# Reshaping a nanobody against a nucleotidyltransferase domain

The starting design is a nanobody that finds no settled position on its target, a nucleotidyltransferase domain-containing protein. All structures and outcomes here are computed predictions, untested by experiment.

Target: MRVERVLREFVEECKKRFGENLVSVVLFGSRVKGYASEFSDYDVLIIAKDLPDIKERLDLVSSIEDKIFEKYRIKISSILLEPEEIFEPINPLLFGVLTGHKVLFGREKFNENLSKAKKWIDKMDPVYFEGGREWRIKDLI

Starting nanobody: QVQLQESGGGLVQPGGSLRLSCAASGTTVSSSNMGWYRQAPGKERELVASIFTYSSPYYAESVEGRFTISRDNVKNTLYLQMNSLKPEDTAMYYCRDYRSKSWGQGTQVTVSS

This is the structural model for those sequences.
């Protein structure tokens, strides 16, 4: 499958960039949930440690995204966050990811981080709204 | 507390070379994600190069092939080797530790004929 090979190459570029600081790479959004068009981006969450400020992260990921686009004409839209910016405290982006995702790299560490966040999820009992539907987050973990 | 001190700047002719140093205390350079930045007069500070633990460095397109970021673990120092310098490389250069978000005070590089 061409797309699976492309996503594996994207993960390899992330490994080159972030090394041991790369925690997880997660596909989410319309391409996983089944409502993508042929023109939809592939939405990817990249979790890595000890990153520069948000504005400087665009340069780190856009060079990888551009390389993939020029080679394969596949558009990847990535978000680059530290574990502390999505798991503790929990970022609402995580809720959207949990409603449909595929872990491309670092599944064990992704699940470990979710386990650490579980006490907060149980205590807050957060609700997520997407596409006219209400999700109770604790039902997804 | 992390403290960073840059040195090695100066006046150099086009085509020349300089090596910048960033001496660190309060952190171990060999295990730190760090970067070099620069700010030219009237411009925003921009990322020049980053080094991540056990990975290949990142370089801005404008300096790729001319600059090299490296570490000296014995001296606990981050370096930026700058070759083939151009007038547009003229700027104040800063190092940064990403975990602590600390900056150094900067060292001036001026490339002029």
């Amino acid at each position: 499958m061409r797309v699976e090979r492309v996503l594996r190459e994207f993960v390899e570029e992330c490994k080159k960039r972030f090394g041991e600081n790369l925690v997880s790479v997660v596909l989410f959004g319309s391409r996983v949930k089944g409502y993508a068009s042929e023109f939809s981006d592939y939405d990817v969450l990249i979790i890595a440690k000890d990153l520069p400020d948000i504005k400087e992260r665009l340069d780190l990921v856009s060079s990888i995204e551009d390389k993939i686009f020029e080679k394969y004409r596949i558009k990847i839209s990535s978000i680059l966050l530290e574990p502390e910016e999505i798991f503790e405290p929990i970022n609402p982006l995580l809720f959207g990811v949990l409603t449909g995702h595929k872990v491309l790299f670092g599944r064990e560490k992704f699940n470990e981080n979710l386990s650490k966040a579980k006490k907060w999820i149980d205590k807050m009992d957060p609700v997520y709204f997407e596409g006219g539907r209400e999700w109770r987050i604790k039902d997804l973990i | 507390q992390v403290q960073l001190q840059e040195s090695g700047g100066g006046l150099v002719q086009p085509g020349g070379s300089l090596r910048l140093s960033c001496a660190a205390s309060g952190t171990t350079v060999s295990s730190s994600n760090m970067g070099w930045y620069r700010q030219a007069p009237g411009k925003e500070r921009e990322l020049v190069a980053s080094i991540f633990t056990y990975s290949s460095p990142y370089y801005a397109e404008s300096v790729e092939g001319r600059f090299t970021i490296s570490r000296d673990n014995v001296k606990n120092t981050l370096y930026l080797q700058m070759n083939s310098l151009k007038p547009e490389d003229t700027a104040m250069y800063y190092c940064r530790d990403y975990r602590s978000k600390s900056w150094g005070q900067g060292t001036q590089v001026t490339v002029s004929s």

Residues are numbered sequentially along each chain, without an antibody numbering scheme. Every replacement is in the nanobody.

## Step 1: F52->L and T53->I

Problem: Neither CDR2 residue has a reliable target partner. What do two aliphatic side chains offer?

Solution: The pair is predicted to be deleterious. The nanobody remains unplaced, so contacts cannot explain why.

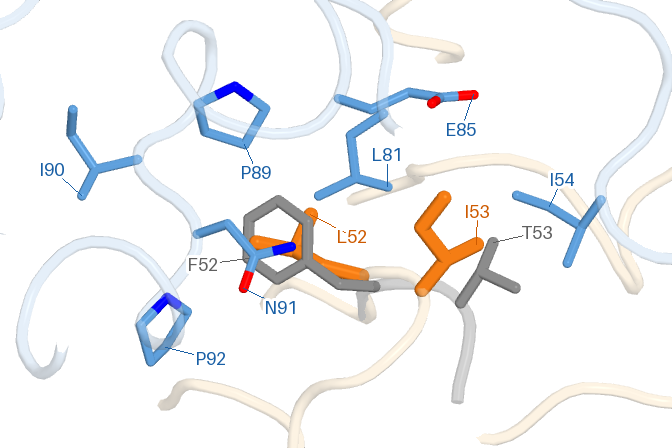
F52->L and T53->I near target I90 and N91, the old binder overlaid on the new pose, with old side chains gray, new ones orange and target residues blue. Only one of the repeated predictions is pictured each time, with dashes for its possible hydrogen bonds; the text follows the consensus of the predictions, so the two can differ.

## Step 2: T53->N and Y54->R

Problem: In the starting design, these CDR2 residues lack defined contacts. What about an amide and a positive charge?

Solution: Together they are expected to enhance affinity, giving the best design so far. Binder N53 brushes target F18 through N21, while R54 packs against target E20 and forms a salt bridge with it. That pairing may anchor the pose, though neither replacement is tested alone.

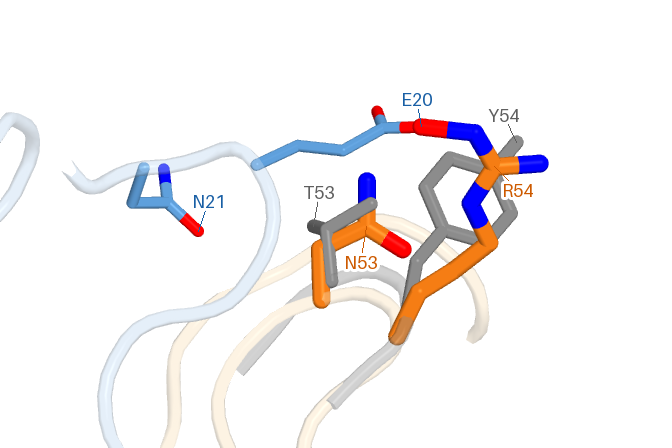
T53->N and Y54->R beside target E20 and N21.

## Step 3: S55->W, S56->W and Y98->D

Problem: Binder S55 hydrogen-bonds to the target's R17 backbone and touches F18, and S56 bonds backbone to backbone with target K16. In CDR3, Y98 rests on target L51 and P52. How do two tryptophans and an aspartate fare?

Solution: They are predicted to be strongly deleterious. The pose dissolves, perhaps through crowding at the target's helix end, lost aromatic packing, or both.

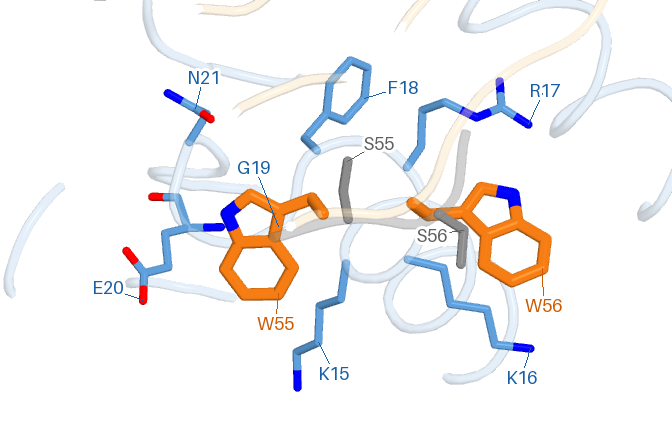
S55->W and S56->W overlaid on the earlier pose, near target K16 through N21.

## Step 4: Y58->A and Y98->H

Problem: Binder Y58 lies against target R17, D59 and L60, and Y98 against L51 and P52. What happens when both shrink?

Solution: Affinity is expected to fall sharply, and no dependable pose remains. The tyrosines probably supply broad packing surfaces that smaller residues cannot match.

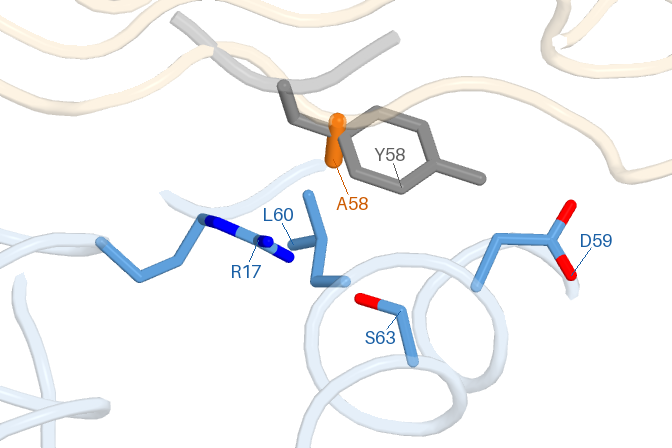
Y58->A with target R17, D59, L60 and S63.

## Step 5: R54->I and Y98->H

Problem: Binder R54 pairs with target E20, and Y98 covers target L51 and P52. What follows from isoleucine and histidine here?

Solution: This step is expected to reduce affinity. I54 has no lasting contact, while H98 touches target D50 and P52. Binder K101 gains a salt bridge to target E82, but binder Y37, F52 and S55 lose contacts with target E56, L51 and R17, respectively. Since a pose survives with H98, Y58->A probably contributed to the previous collapse.

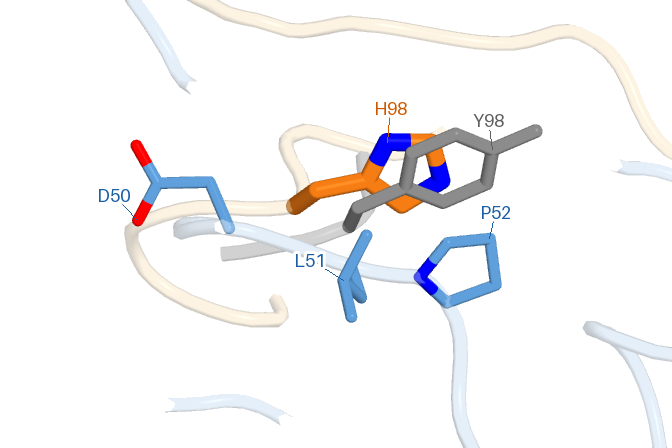
Y98->H with target D50, L51 and P52.

## Step 6: R99->E

Problem: In CDR3, R99 packs against target D50. What does reversing its charge do?

Solution: The reversal is predicted to be highly deleterious. The nanobody loses its placement, plausibly because the two carboxylates repel.

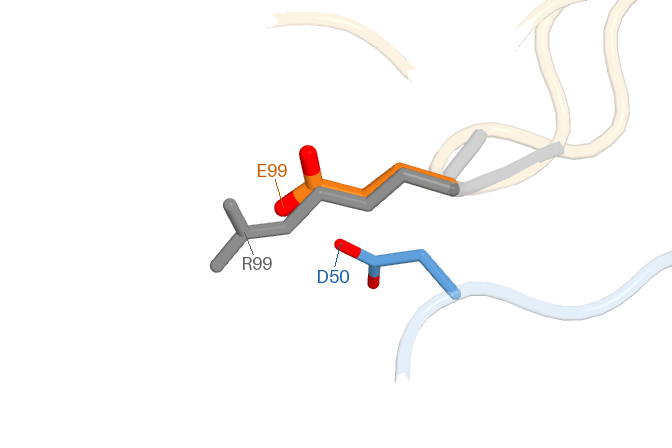
R99->E beside target D50.

## Step 7: R99->N

Problem: How does an uncharged amide compare with binder R99 against target D50?

Solution: It too is expected to reduce affinity greatly, leaving no reliable pose. Repulsion cannot be the whole explanation, so arginine's reach or positive charge probably matters.

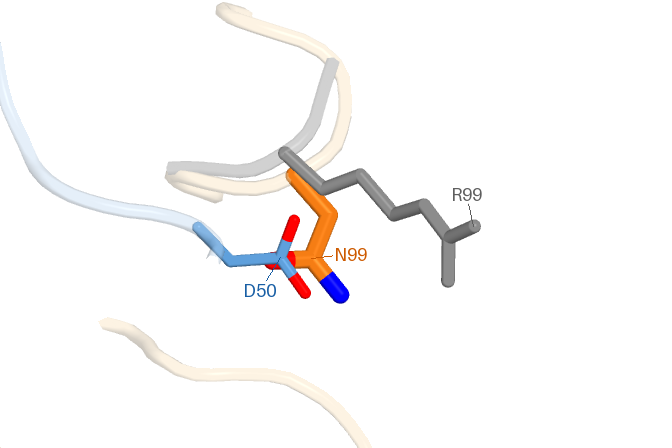
R99->N overlaid on the earlier pose, near target D50.

## Step 8: N53->V, R54->Y and S56->R

Problem: Binder N53 grazes target F18 through N21, R54 pairs with E20, and S56 bonds to the K16 backbone. What if the arginine moves to position 56, with valine and tyrosine before it?

Solution: The combination is predicted to be severely deleterious, and the pose is lost. Possible causes include removing E20's partner and placing a positive charge near target K16 and R17.

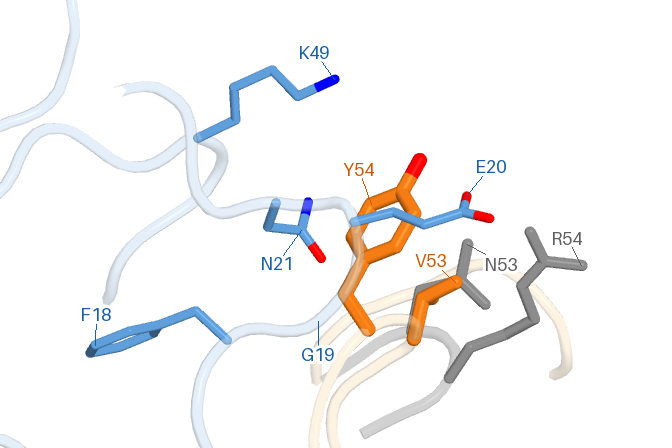
N53->V and R54->Y overlaid on the earlier pose, near target F18 through N21.

## Step 9: S50->Y, S56->L and R96->D

Problem: Binder S50 has no steady partner, S56 meets the target's K16 backbone, and R96 forms a salt bridge with target D53. What do added bulk and a charge reversal bring?

Solution: A large drop in affinity is expected, with no stable placement. Aspartate facing target D53 is a plausible cause, although crowding may contribute.

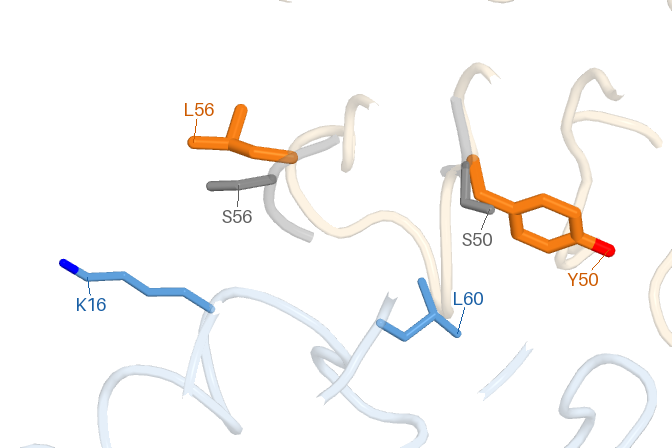
S50->Y and S56->L overlaid on the earlier pose, near target K16 and L60.

## Step 10: Y98->R

Problem: Binder Y98 sits on target L51 and P52, between the acidic D50 and D53. How does arginine suit this spot?

Solution: It is predicted to be strongly deleterious, leaving the nanobody unplaced. Despite the acidic neighbors, the leucine and proline seem to favor a flat ring.

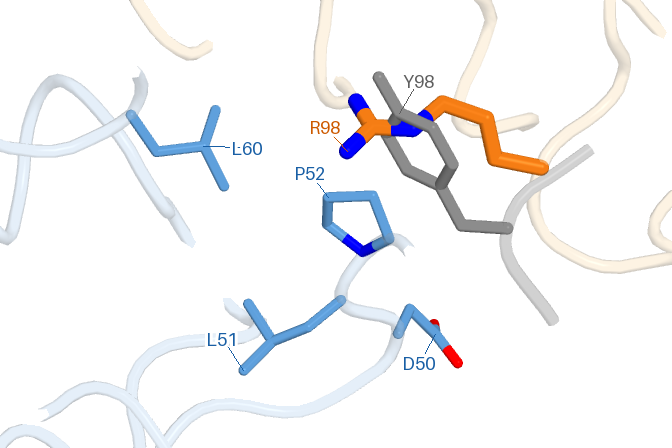
Y98->R with target D50, L51, P52 and L60.

## Step 11: R54->K, Y98->L and R99->S

Problem: These binder residues contact target E20, the L51 and P52 pair, and D50, respectively. What comes of smaller side chains at all three?

Solution: They are expected to reduce affinity steeply, and no clear pose emerges. Losing the ring and R99 fits earlier steps, so lysine at 54 cannot be judged separately.

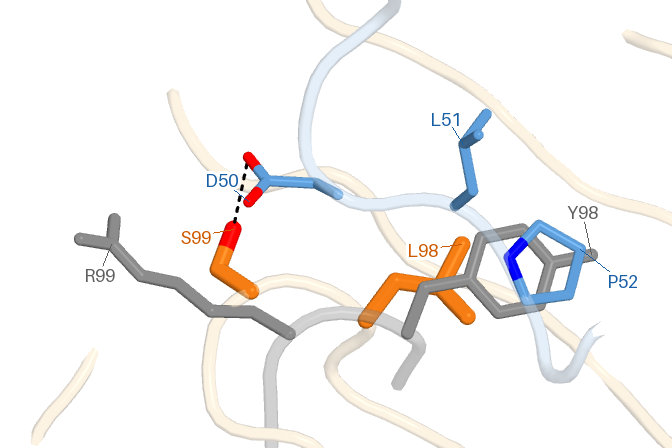
Y98->L and R99->S with target D50, L51 and P52.

## Step 12: S55->G

Problem: Binder S55 hydrogen-bonds to the target's R17 backbone and packs against F18. What happens without its side chain?

Solution: The replacement is expected to enhance affinity greatly, and this becomes the best design so far. G55 only skims target K16, R17 and G19. Binder N53 gains a backbone-to-backbone hydrogen bond with target E20, while N33 stops packing on target D50. Glycine's small size and flexibility probably let CDR2 settle against the target loop.

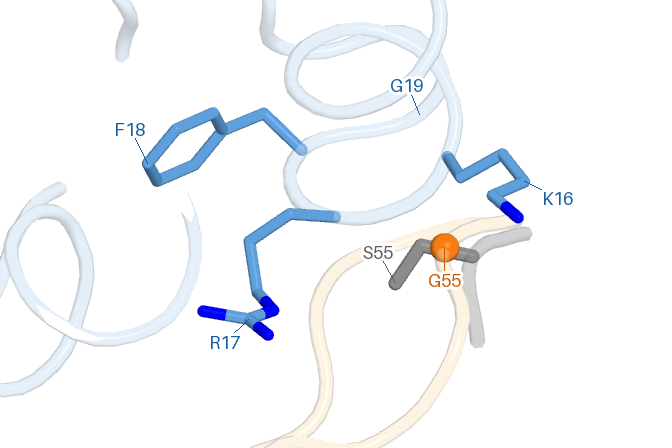
S55->G with target K16 through G19.

## Step 13: T28->S, N33->A and R96->K

Problem: In CDR1, T28 has no steady contact, while N33 hydrogen-bonds to target N21 and the backbones of K49 and D50. Binder R96 pairs with target D53. What does trimming all three do?

Solution: The set is predicted to be beneficial and is carried forward. S28 stays free, A33 packs on target D50, and K96 keeps the salt bridge. Binder N53 now packs on target E20, and its backbone bonds to N21. Alanine may make room for this, but no replacement can be credited individually.

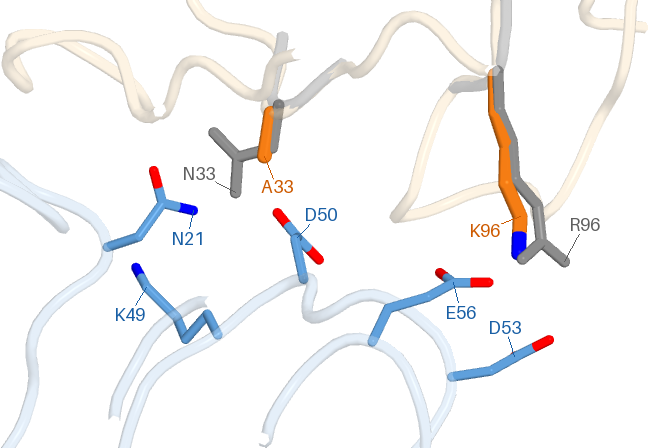
N33->A and R96->K with target N21, K49, D50, D53 and E56.

## Step 14: R99->Y

Problem: In the best design so far, R99 still lies against target D50. How does a large aromatic residue compare?

Solution: Tyrosine is predicted to be very deleterious, and the pose disappears. Bulk alone seems insufficient, suggesting a need for a flexible, positive side chain.

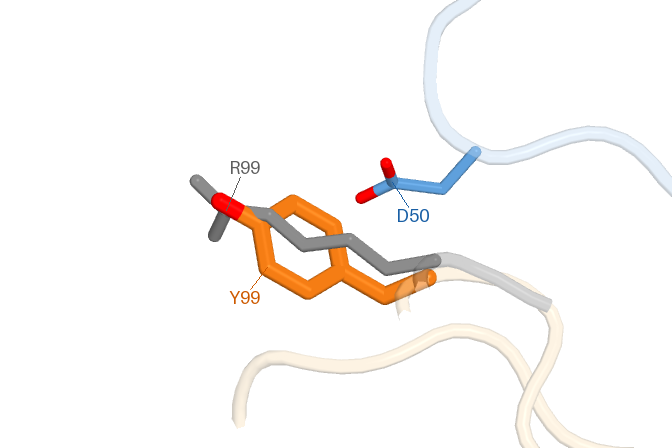
R99->Y overlaid on the earlier pose, near target D50.

## Step 15: N53->K

Problem: Binder N53 packs on target E20, and its backbone bonds to E20 and N21. What does a positive charge here change?

Solution: The replacement is predicted to be neutral and is not kept. K53 preserves those contacts and adds a salt bridge to target E20, perhaps redundant because binder R54 already supplies one.

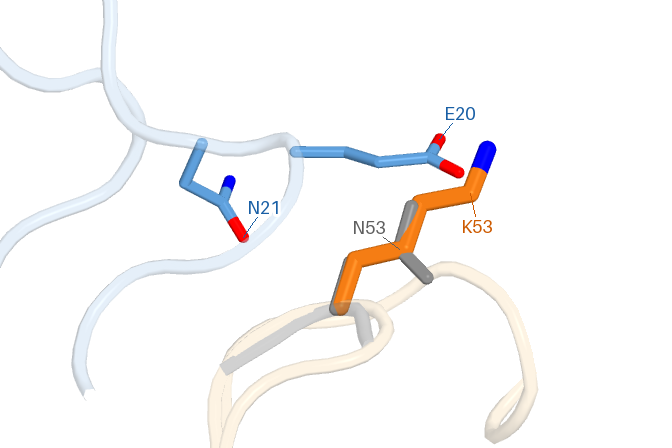
N53->K beside target E20 and N21.

## What this target wants

The best design overall comes from step 13 and carries T28->S, N33->A, T53->N, Y54->R, S55->G and R96->K. It has a confidently modelled interface and is expected to bind far better than the start.

Final nanobody: QVQLQESGGGLVQPGGSLRLSCAASGTSVSSSAMGWYRQAPGKERELVASIFNRGSPYYAESVEGRFTISRDNVKNTLYLQMNSLKPEDTAMYYCKDYRSKSWGQGTQVTVSS

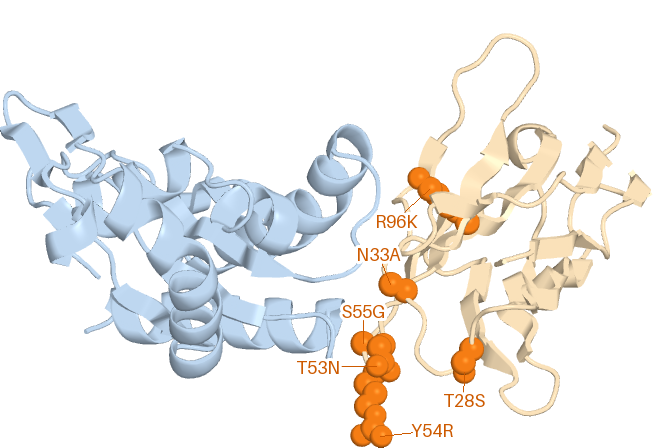
The final complex, with the target pale blue, the nanobody pale orange and changed side chains as orange spheres.

The predictions favor positive binder residues facing acidic target loops: R54 at E20, lysine or arginine at 96 against D53, and R99 at D50. Aromatic rings provide the packing, with binder F52 on target F18, N21, L51 and L60, Y58 on R17, D59 and L60, and Y98 on D50 through P52. In the framework, Y37 and L47 meet target E56, and E44 pairs with target K55.

CDR2 does best with glycine at 55 and backbone hydrogen bonds from positions 53 and 56, with asparagine or lysine acceptable at 53. The predictions discourage replacing R99 or Y98. Less certainly, since these changes came in combinations, they also argue against bulk at 55 or 56, shrinking Y58, an acid at 96 and removing the charge at 54.